# Reshaping a minibinder against the acetylase RimI

The surface this binder covers on RimI, the ribosomal protein S18 acetylase from Solitalea, runs from the end of a helix and its adjoining loop across the edge of a β-sheet. Exposed backbone groups lie there among hydrophobic and charged side chains. The 88-residue minibinder meets them with its own strands, a long loop and its C-terminal tail.

Target sequence: MLTYKKASLNDIPIIMDLAERSWKVTYKDIISAEQIEYMFNNSYSYDPLKNQMAEQGHTFLIAYEEENPVGFASFSLIGKTTFKLHKLYVVPETQGKGIGRYLVEAVIREVKRLGASILELNVNRYNAKAKAFYDRIGFEVYKEVDIPLGDFFLNDYILRKKL

Starting binder sequence: MLTEEEAKKLAIKAKDKVYKELSKVGNIAINKLVLLDNGEWKFNLFIVISDDDSDEPPDSLLRRKYRIDKDGTVTFIKEDLVPNEPTP

Modelled complex:
């Protein structure tokens, strides 16, 4: 049975563990190991996660199978009627159980309750699996962007779904 | 001492007051409504300033920080800009 909850600051260690087990595996064939380590430390260490939750207005959801945390997502308001799905990650041993779709649908319910008409996200242009997943849910390409990040770039599509 | 529901109603009133006080408010999110150890609450408003009907996000949101004391008095603490930058 799948459930989810909104995370508090006390849940950061759970999110760090889920990110370690999911994020690094996702990108190992897409970007260099150096870029993986840089991006992971900048986003999934304790202080960056605390800053996202406490200072940047990000809401995190944690998905559970029974009492076992299996994935997380985060979102925030970014525009007049636009929310952004910042993060969506599921541990590899549970992939194929529909947990990713469960979390996206939970985010959609949450942001609709908050008045959203658009849900936006970034996905690496070379992450074909993630792109196909979002296409099946009804996201469409809005823009292509290259965003500087230290000595690296995020080479992304921006995708949008009308709600 | 205020309950979460009472504190939430006060945060909503602060949001409604921003719509009256500032022009061009496109949207406002209430975030981090948290009970502190001393029995007070805190929360943030994240405010989209938009001069048109475009859904293009601004480069920054206006953030207002508030505190709610034990008797329900809402105090504005500070206002600043928070970048709308992507996170990896």
């Amino acid at each position: 049975m799948l459930t989810y909850k909104k995370a508090s600051l006390n849940d950061i260690p759970i999110i760090m563990d889920l990110a370690e087990r999911s994020w690094k595996v996702t990108y190992k064939d897409i970007i260099s190991a150096e870029q993986i380590e840089y991006m992971f430390n900048n986003s999934y260490s304790y202080d960056p996660l605390k800053n996202q939750m406490a200072e940047q207005g990000h809401t995190f959801l944690i998905a559970y199978e029974e009492e076992n945390p299996v994935g997380f997502a985060s979102f925030s308001l970014i525009g007049k009627t636009t929310f952004k799905l910042h993060k969506l990650y599921v541990v590899p041993e549970t992939q194929g159980k529909g947990i990713g779709r469960y979390l996206v649908e939970a985010v959609i319910r949450e942001v609709k309750r908050l008045g959203a008409s658009i849900l936006e996200l970034n996905v690496n242009r070379y992450n074909a699996k993630a792109k196909a997943f979002y296409d099946r849910i009804g996201f469409e390409v809005y823009k292509e962007v290259d965003i500087p990040l230290g000595d690296f770039f995020l080479n992304d599509y921006i995708l949008r779904k009308k709600l | 001492m205020l309950t979460e529901e009472e504190a939430k109603k006060l945060a909503i009133k602060a949001k409604d007051k921003v719509y009256k006080e500032l022009s061009k408010v496109g949207n406002i999110a209430i975030n981090k409504l948290v009970l502190l150890d001393n029995g007070e609450w805190k929360f943030n408003l994240f405010i989209v300033i938009s001069d048109d009907d475009s859904d293009e996000p601004p480069d920054s949101l206006l953030r207002r920080k508030y505190r709610i004391d034990k008797d329900g008095t809402v105090t504005f603490i500070k206002e600043d800009l928070v970048p709308n930058e992507p996170t990896p």

All structures and binding outcomes here are computed, and none comes from an assay. Each mutant is made from the reference, meaning the best design so far, and is compared with it. Substitutions always refer to the binder.

## N44V and P58S

Binder Asn44, on the third strand, hydrogen-bonds to the backbone of target Ala54, while binder Pro58 only grazes target Ile78 and Gly79. With valine and serine in their places, the mutant is predicted to bind much worse, and it is discarded.

No reliable bound structure emerges. Valine's side chain cannot hydrogen-bond, and serine may loosen the loop, but their effects cannot be separated.

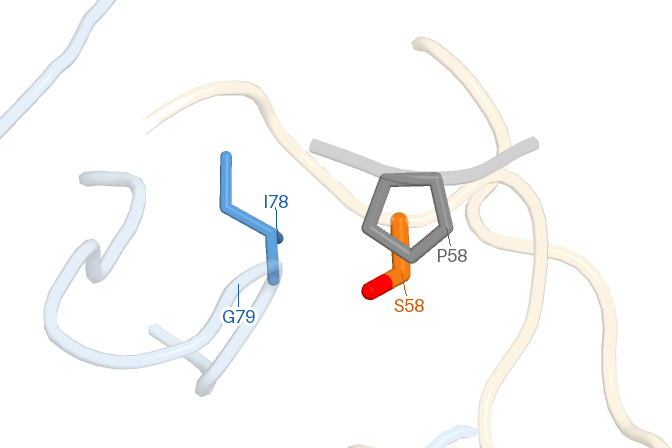
P58S beside target Ile78 and Gly79, with the old side chain in gray, the new one in orange and target residues in blue. Here and below, any dashes link polar atoms that lie close in one sampled model; the discussion ignores those that don't recur across predictions.

## A29F

Ala29, on the binder's first strand, rests against target Leu77. Phenylalanine here is inferior by the score, so the starting design remains the reference.

The ring touches target Leu77 and Leu114, but binder Asn31 and Asn44 lose their hydrogen bonds to the target backbone. The extra bulk may disturb how the strands sit.

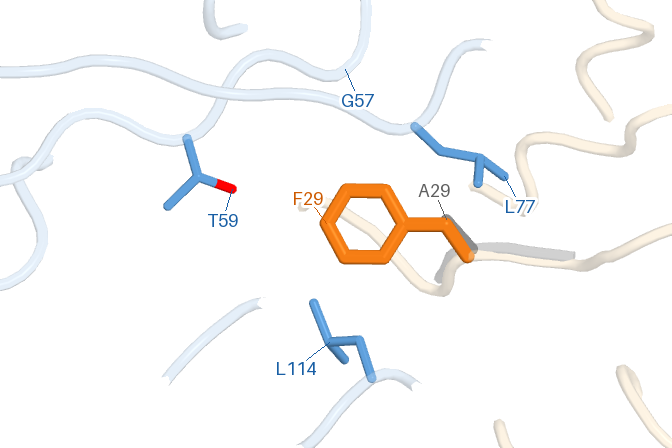
A29F with target Gly57, Thr59, Leu77 and Leu114.

## P57M

Pro57, in the binder's long loop, lies against target Ile78. The methionine mutant is predicted to bind far worse and is dropped.

Its placement on the target is too uncertain for contacts to be read. Methionine is also nonpolar, so the missing ingredient may be proline's compact ring and its restraint on the backbone.

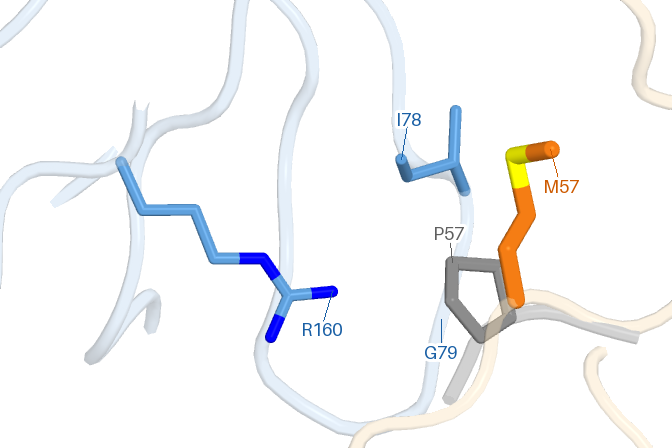
P57M with target Ile78, Gly79 and Arg160.

## F46K

From the binder's third strand, Phe46 covers target Glu55, Gln56 and Gly57. Substituting lysine gives a design predicted to bind worse, and phenylalanine stays.

The lysine hydrogen-bonds to the backbone of target Gln56 and Leu77, and neighboring polar contacts rearrange. These bonds probably cannot replace a flat ring lying over the target loop, since polar groups must shed water to form them.

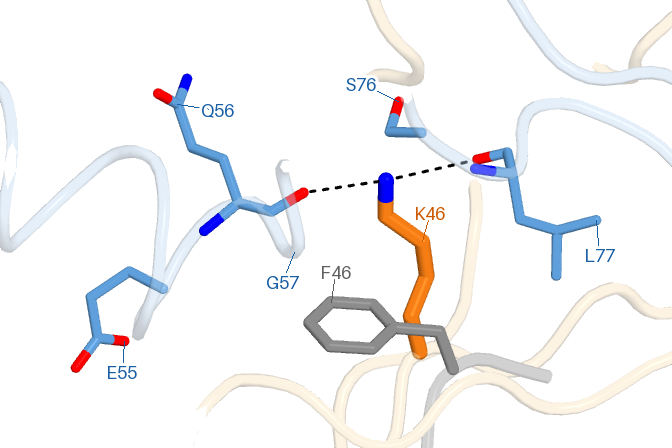
F46K with target Glu55, Gln56, Gly57, Ser76 and Leu77.

## D55T

Asp55, in the binder's long loop, touches target Ile118 and hydrogen-bonds through its backbone to target Arg160. The threonine mutant is predicted to bind better and becomes the reference.

Threonine keeps both contacts and adds a side-chain hydrogen bond to that arginine. Its hydroxyl and methyl groups plausibly suit a spot that is part polar and part hydrophobic. Contacts shift elsewhere too, with binder Leu61 now meeting target Ile78.

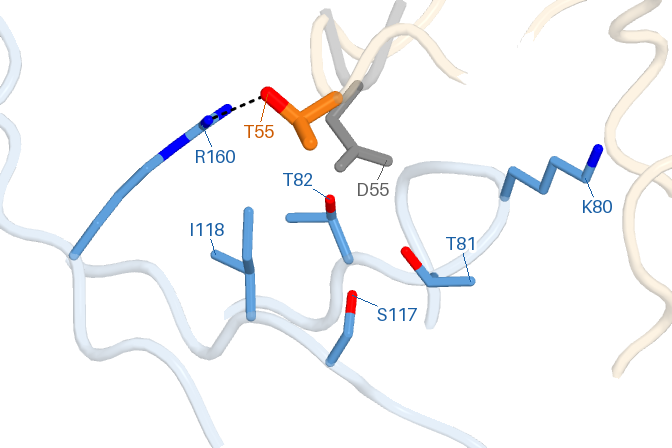
D55T with target Lys80, Thr81, Thr82, Ser117, Ile118 and Arg160.

## A29F

In the reference carrying D55T, binder Ala29 still touches target Leu77. Changing it to phenylalanine is far inferior by the score, and the mutant is set aside.

The ring again reaches target Leu114, while binder Asn31 loses its bond to the backbone of target Met53 and binder Leu61 leaves target Ile78. A local gain seems to come at the expense of the wider fit.

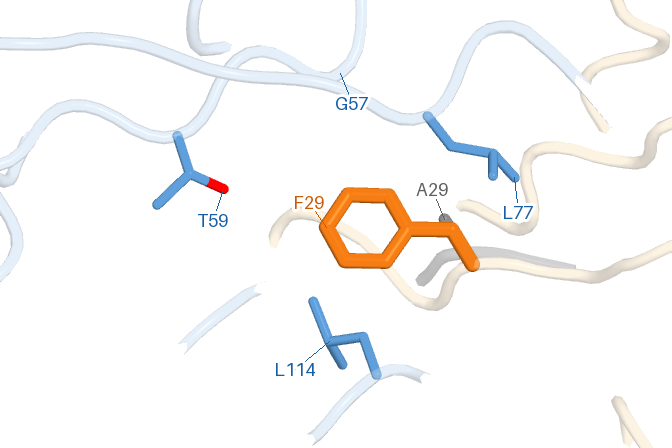
A29F in the D55T background, with target Gly57, Thr59, Leu77 and Leu114.

## K32L and P88F

Binder Lys32, in a loop, touches target Ser8. The binder's terminal Pro88 contacts target Met39 and hydrogen-bonds through its backbone to target Lys87. Together, leucine and phenylalanine are superior by the score, and both are carried forward.

Binder Leu32 meets target Leu9. Binder Phe88 nestles among target Met39, Ser43, Leu149 and Leu154, with backbone hydrogen bonds to target Tyr44 and Lys87. Both put nonpolar side chains on largely nonpolar surface, a plausible source of the gain, though neither can be credited alone.

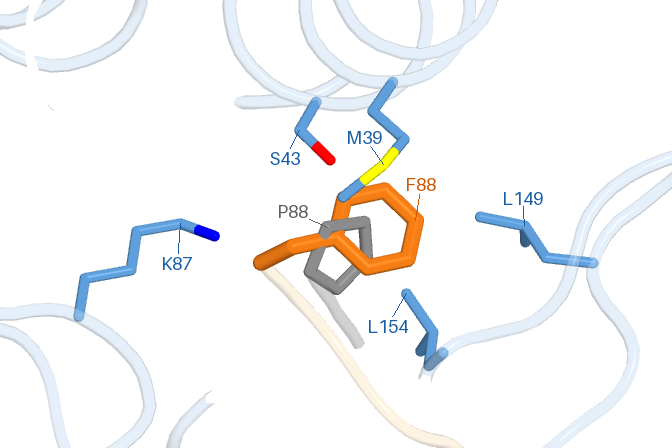
P88F with target Met39, Ser43, Lys87, Leu149 and Leu154.

## A29F

With K32L and P88F in place, the alanine beside target Leu77 is again exchanged for phenylalanine. This mutant is predicted to bind worse, leaving the reference unchanged.

The ring contacts target Leu77, Phe83 and Leu114, and no other contact is lost. The contacts therefore do not explain the result, although crowding is possible.

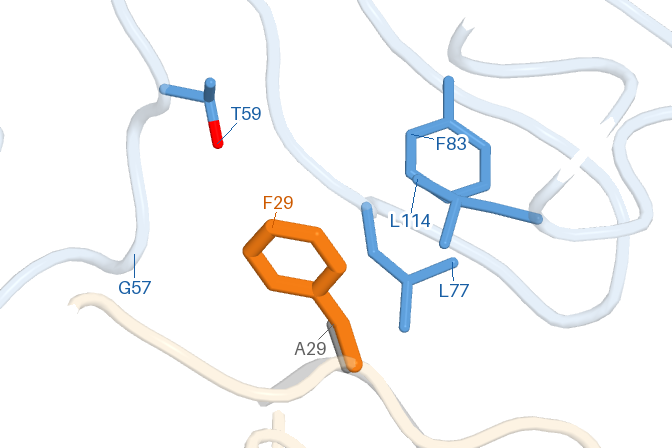
A29F with target Gly57, Thr59, Leu77, Phe83 and Leu114.

## L35F

Leu35, on the binder's second strand, makes no lasting contact with the target. With phenylalanine, predicted binding is about the same, and leucine is retained.

The ring reaches target Leu9 and Ala54, but binder Asn27 and Asn31 give up hydrogen bonds to the target backbone. Gains and losses may cancel.

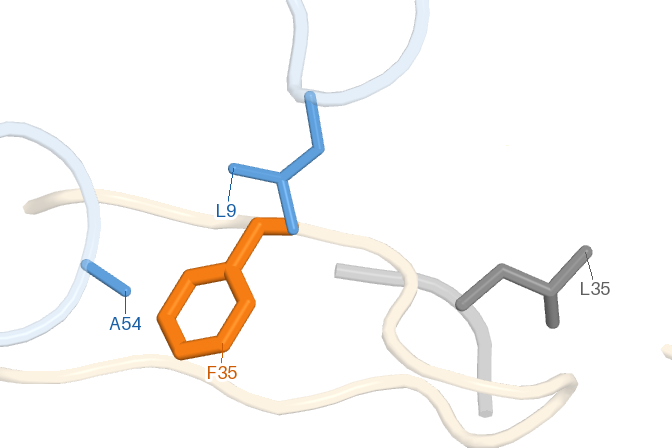
L35F with target Leu9 and Ala54, the old binder superimposed on the new pose.

## F46Q

Binder Phe46 now lies over target Gln56 and Gly57. The glutamine mutant is predicted to bind much worse and is not kept.

Glutamine touches target Gly57 and hydrogen-bonds to the backbone of target Gln56, while binder Asn31 loses its bond to target Met53. As with lysine, a flexible polar side chain appears to be a poor substitute for the ring.

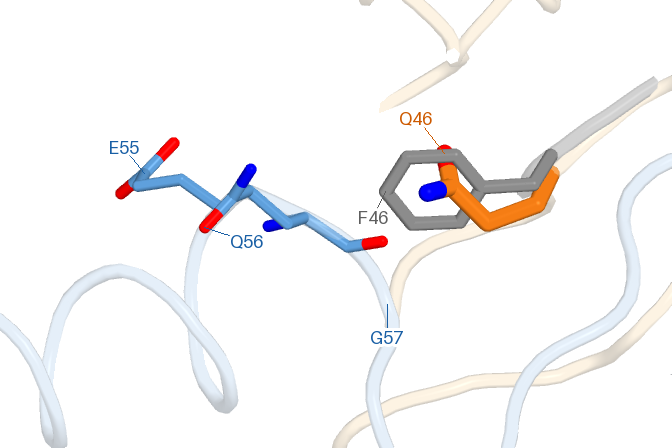
F46Q with target Glu55, Gln56 and Gly57.

## L32A

Binder Leu32 leans on target Leu9. Trimming it to alanine leaves the design level by the score, so the reference stands.

Alanine touches target Ala54 instead, and binder Val34 also parts from target Leu9. A large side chain at position 32 seems dispensable.

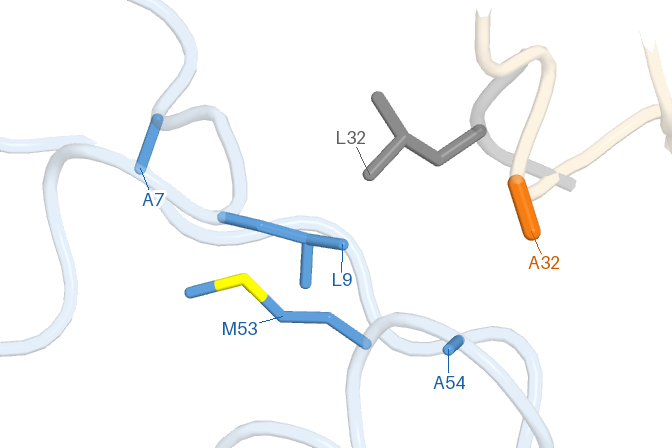
L32A with target Ala7, Leu9, Met53 and Ala54.

## F88I

Binder Phe88 sits among target Met39, Ser43, Leu149 and Leu154, its backbone bonded to target Tyr44 and Lys87. An isoleucine here is predicted to bind about equally well and is not adopted.

Only the contact with target Leu149 survives. The model apparently does not depend on the ring's many contacts, perhaps because a chain end adjusts easily.

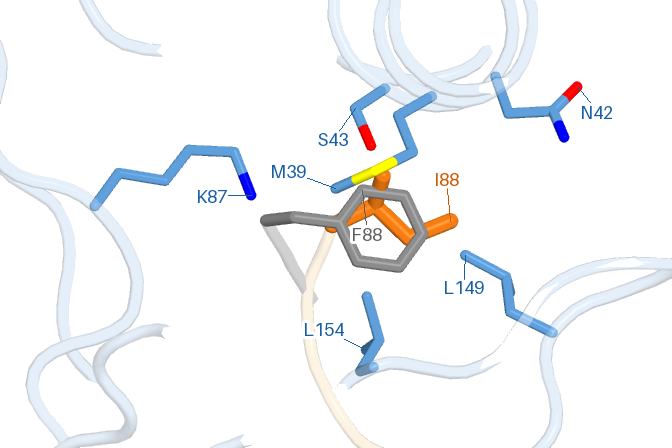
F88I with target Met39, Asn42, Ser43, Lys87, Leu149 and Leu154.

## N27D and A29F

On the binder's first strand, Asn27 touches target Leu77 and Lys80 and hydrogen-bonds to the latter's backbone, while Ala29 adjoins target Leu77. Aspartate and phenylalanine together make no clear difference to the score, and neither is retained.

Binder Asp27 bonds to the backbone of target Thr81, and binder Phe29 touches target Leu77 and Leu114. Since A29F alone is inferior to this same reference, N27D may offset its cost, possibly by letting the strand settle differently.

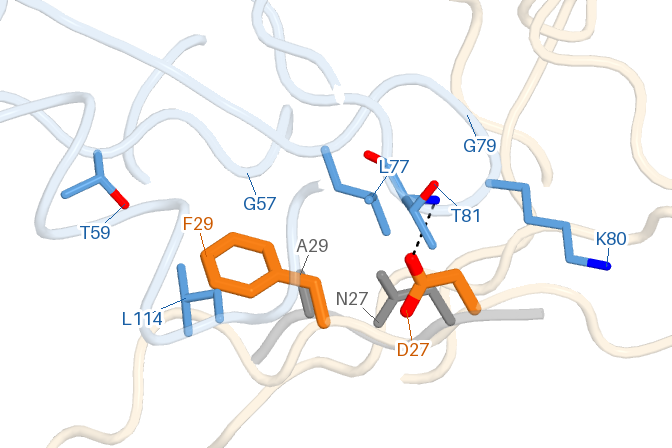
N27D and A29F with target Gly57, Thr59, Leu77, Gly79, Lys80, Thr81 and Leu114.

## N44K

Binder Asn44 donates a hydrogen bond to the backbone of target Ala54. The lysine mutant proves inferior by the score, so asparagine stays.

Lysine preserves that bond and adds a salt bridge to target Glu55, yet binder Asn27 and Asn31 lose bonds to the target backbone. Binder Arg63 and Lys65 already pair with that glutamate, so another positive charge may offer little in return for the disturbance.

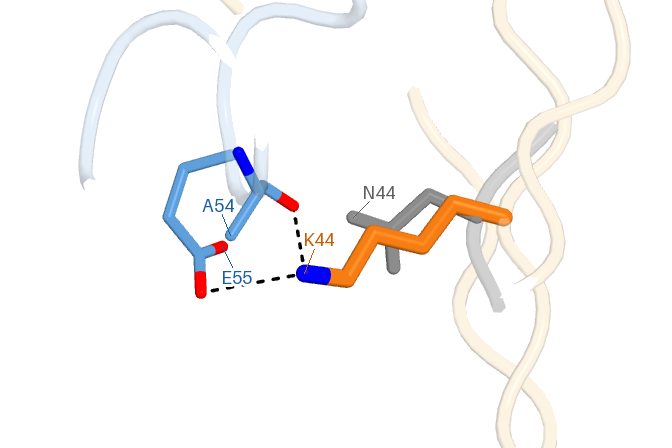
N44K with target Ala54 and Glu55.

## N84I

In the binder's tail, Asn84 touches target Ile78 and hydrogen-bonds to its backbone. Predicted binding is essentially unchanged with isoleucine, and the reference is kept.

Isoleucine still touches target Ile78 but cannot form the bond, and binder Val48 and Asp52 lose contact with target Lys80. Nonpolar contact may make up the difference.

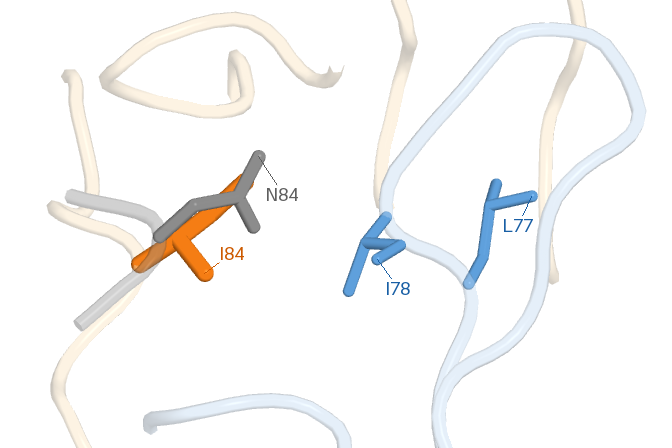
N84I with target Leu77 and Ile78.

## L33I

Leu33, in the loop after the binder's first strand, has no persistent target contact. Its isomer isoleucine is predicted to bind better, making this mutant the reference.

Isoleucine does not engage the target either. However, binder Asn31 gains a hydrogen bond to the backbone of target His58, and binder Phe46 regains target Glu55. The effect is probably indirect, with the β-branched side chain shaping the loop that presents its neighbors.

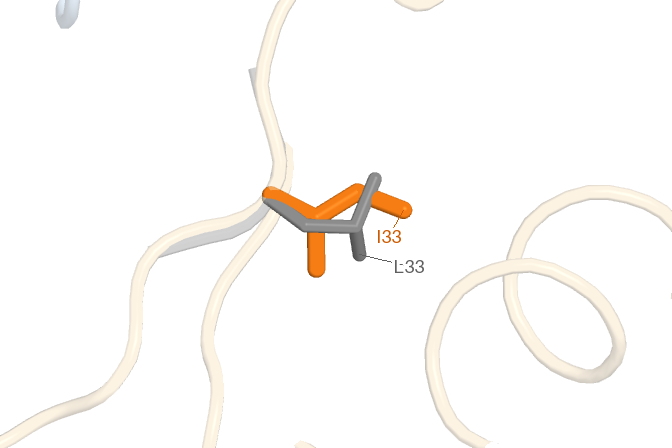
L33I, with no target residue near enough to be drawn.

## G26Q and K65R

Binder Gly26 only brushes target Lys80, and binder Lys65 forms a salt bridge with target Glu55. With glutamine and arginine, the design is predicted to bind worse, and both substitutions are left behind.

Binder Gln26 contacts target Lys80 and binder Arg65 keeps the salt bridge, but binder Asn31 shifts its hydrogen bond from target His58 to Gly57. That shift may matter, though either substitution could be responsible.

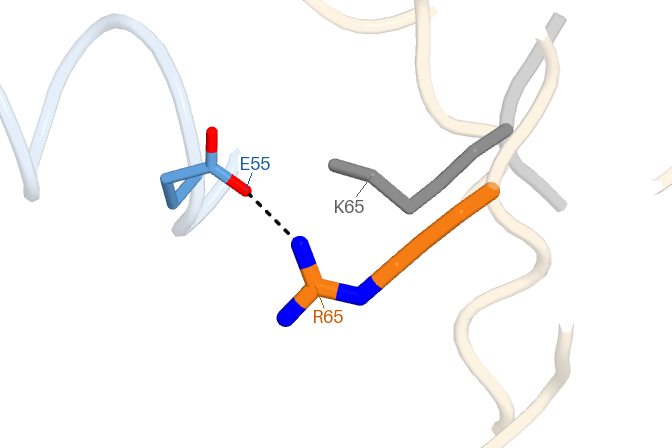
K65R with target Glu55.

## The resulting design

The best design overall is the L33I mutant, which also carries K32L, D55T and P88F. It is predicted to bind far better than the starting design, with a confidently modelled interface.

Final binder sequence: MLTEEEAKKLAIKAKDKVYKELSKVGNIAINLIVLLDNGEWKFNLFIVISDDDSTEPPDSLLRRKYRIDKDGTVTFIKEDLVPNEPTF

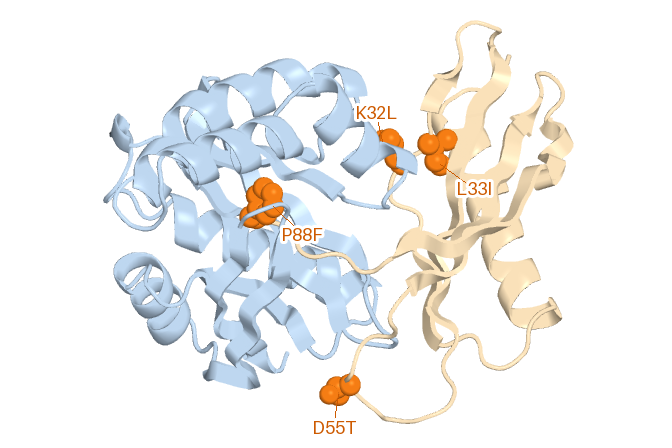
The final complex, with the target in pale blue, the binder in pale orange and side chains that differ from the start as orange spheres.

## What this target wants from a binder

Along target Met53 to His58, the predictions favor a flat ring at binder position 46, flanked by Asn31 and Asn44, whose short amides bond to exposed backbone. Isoleucine at binder position 33 seems to support this arrangement. Binder Arg63 and Lys65 supply the positive charge for target Glu55.

Around target Leu77 and Ile78, the predictions favor compact side chains, namely binder Ala29 and Pro57. Beside target Ile118 and Arg160, they prefer threonine to aspartate at binder position 55. Nonpolar residues at binder positions 32 and 88 are favored as a pair, with latitude in size, and position 84 accepts either asparagine or isoleucine.

The predictions argue against lysine or glutamine at binder position 46, methionine at 57, lysine at 44 and phenylalanine on its own at 29. Here, an added contact is no guarantee of better predicted binding, especially when it disturbs existing hydrogen bonds to the target backbone.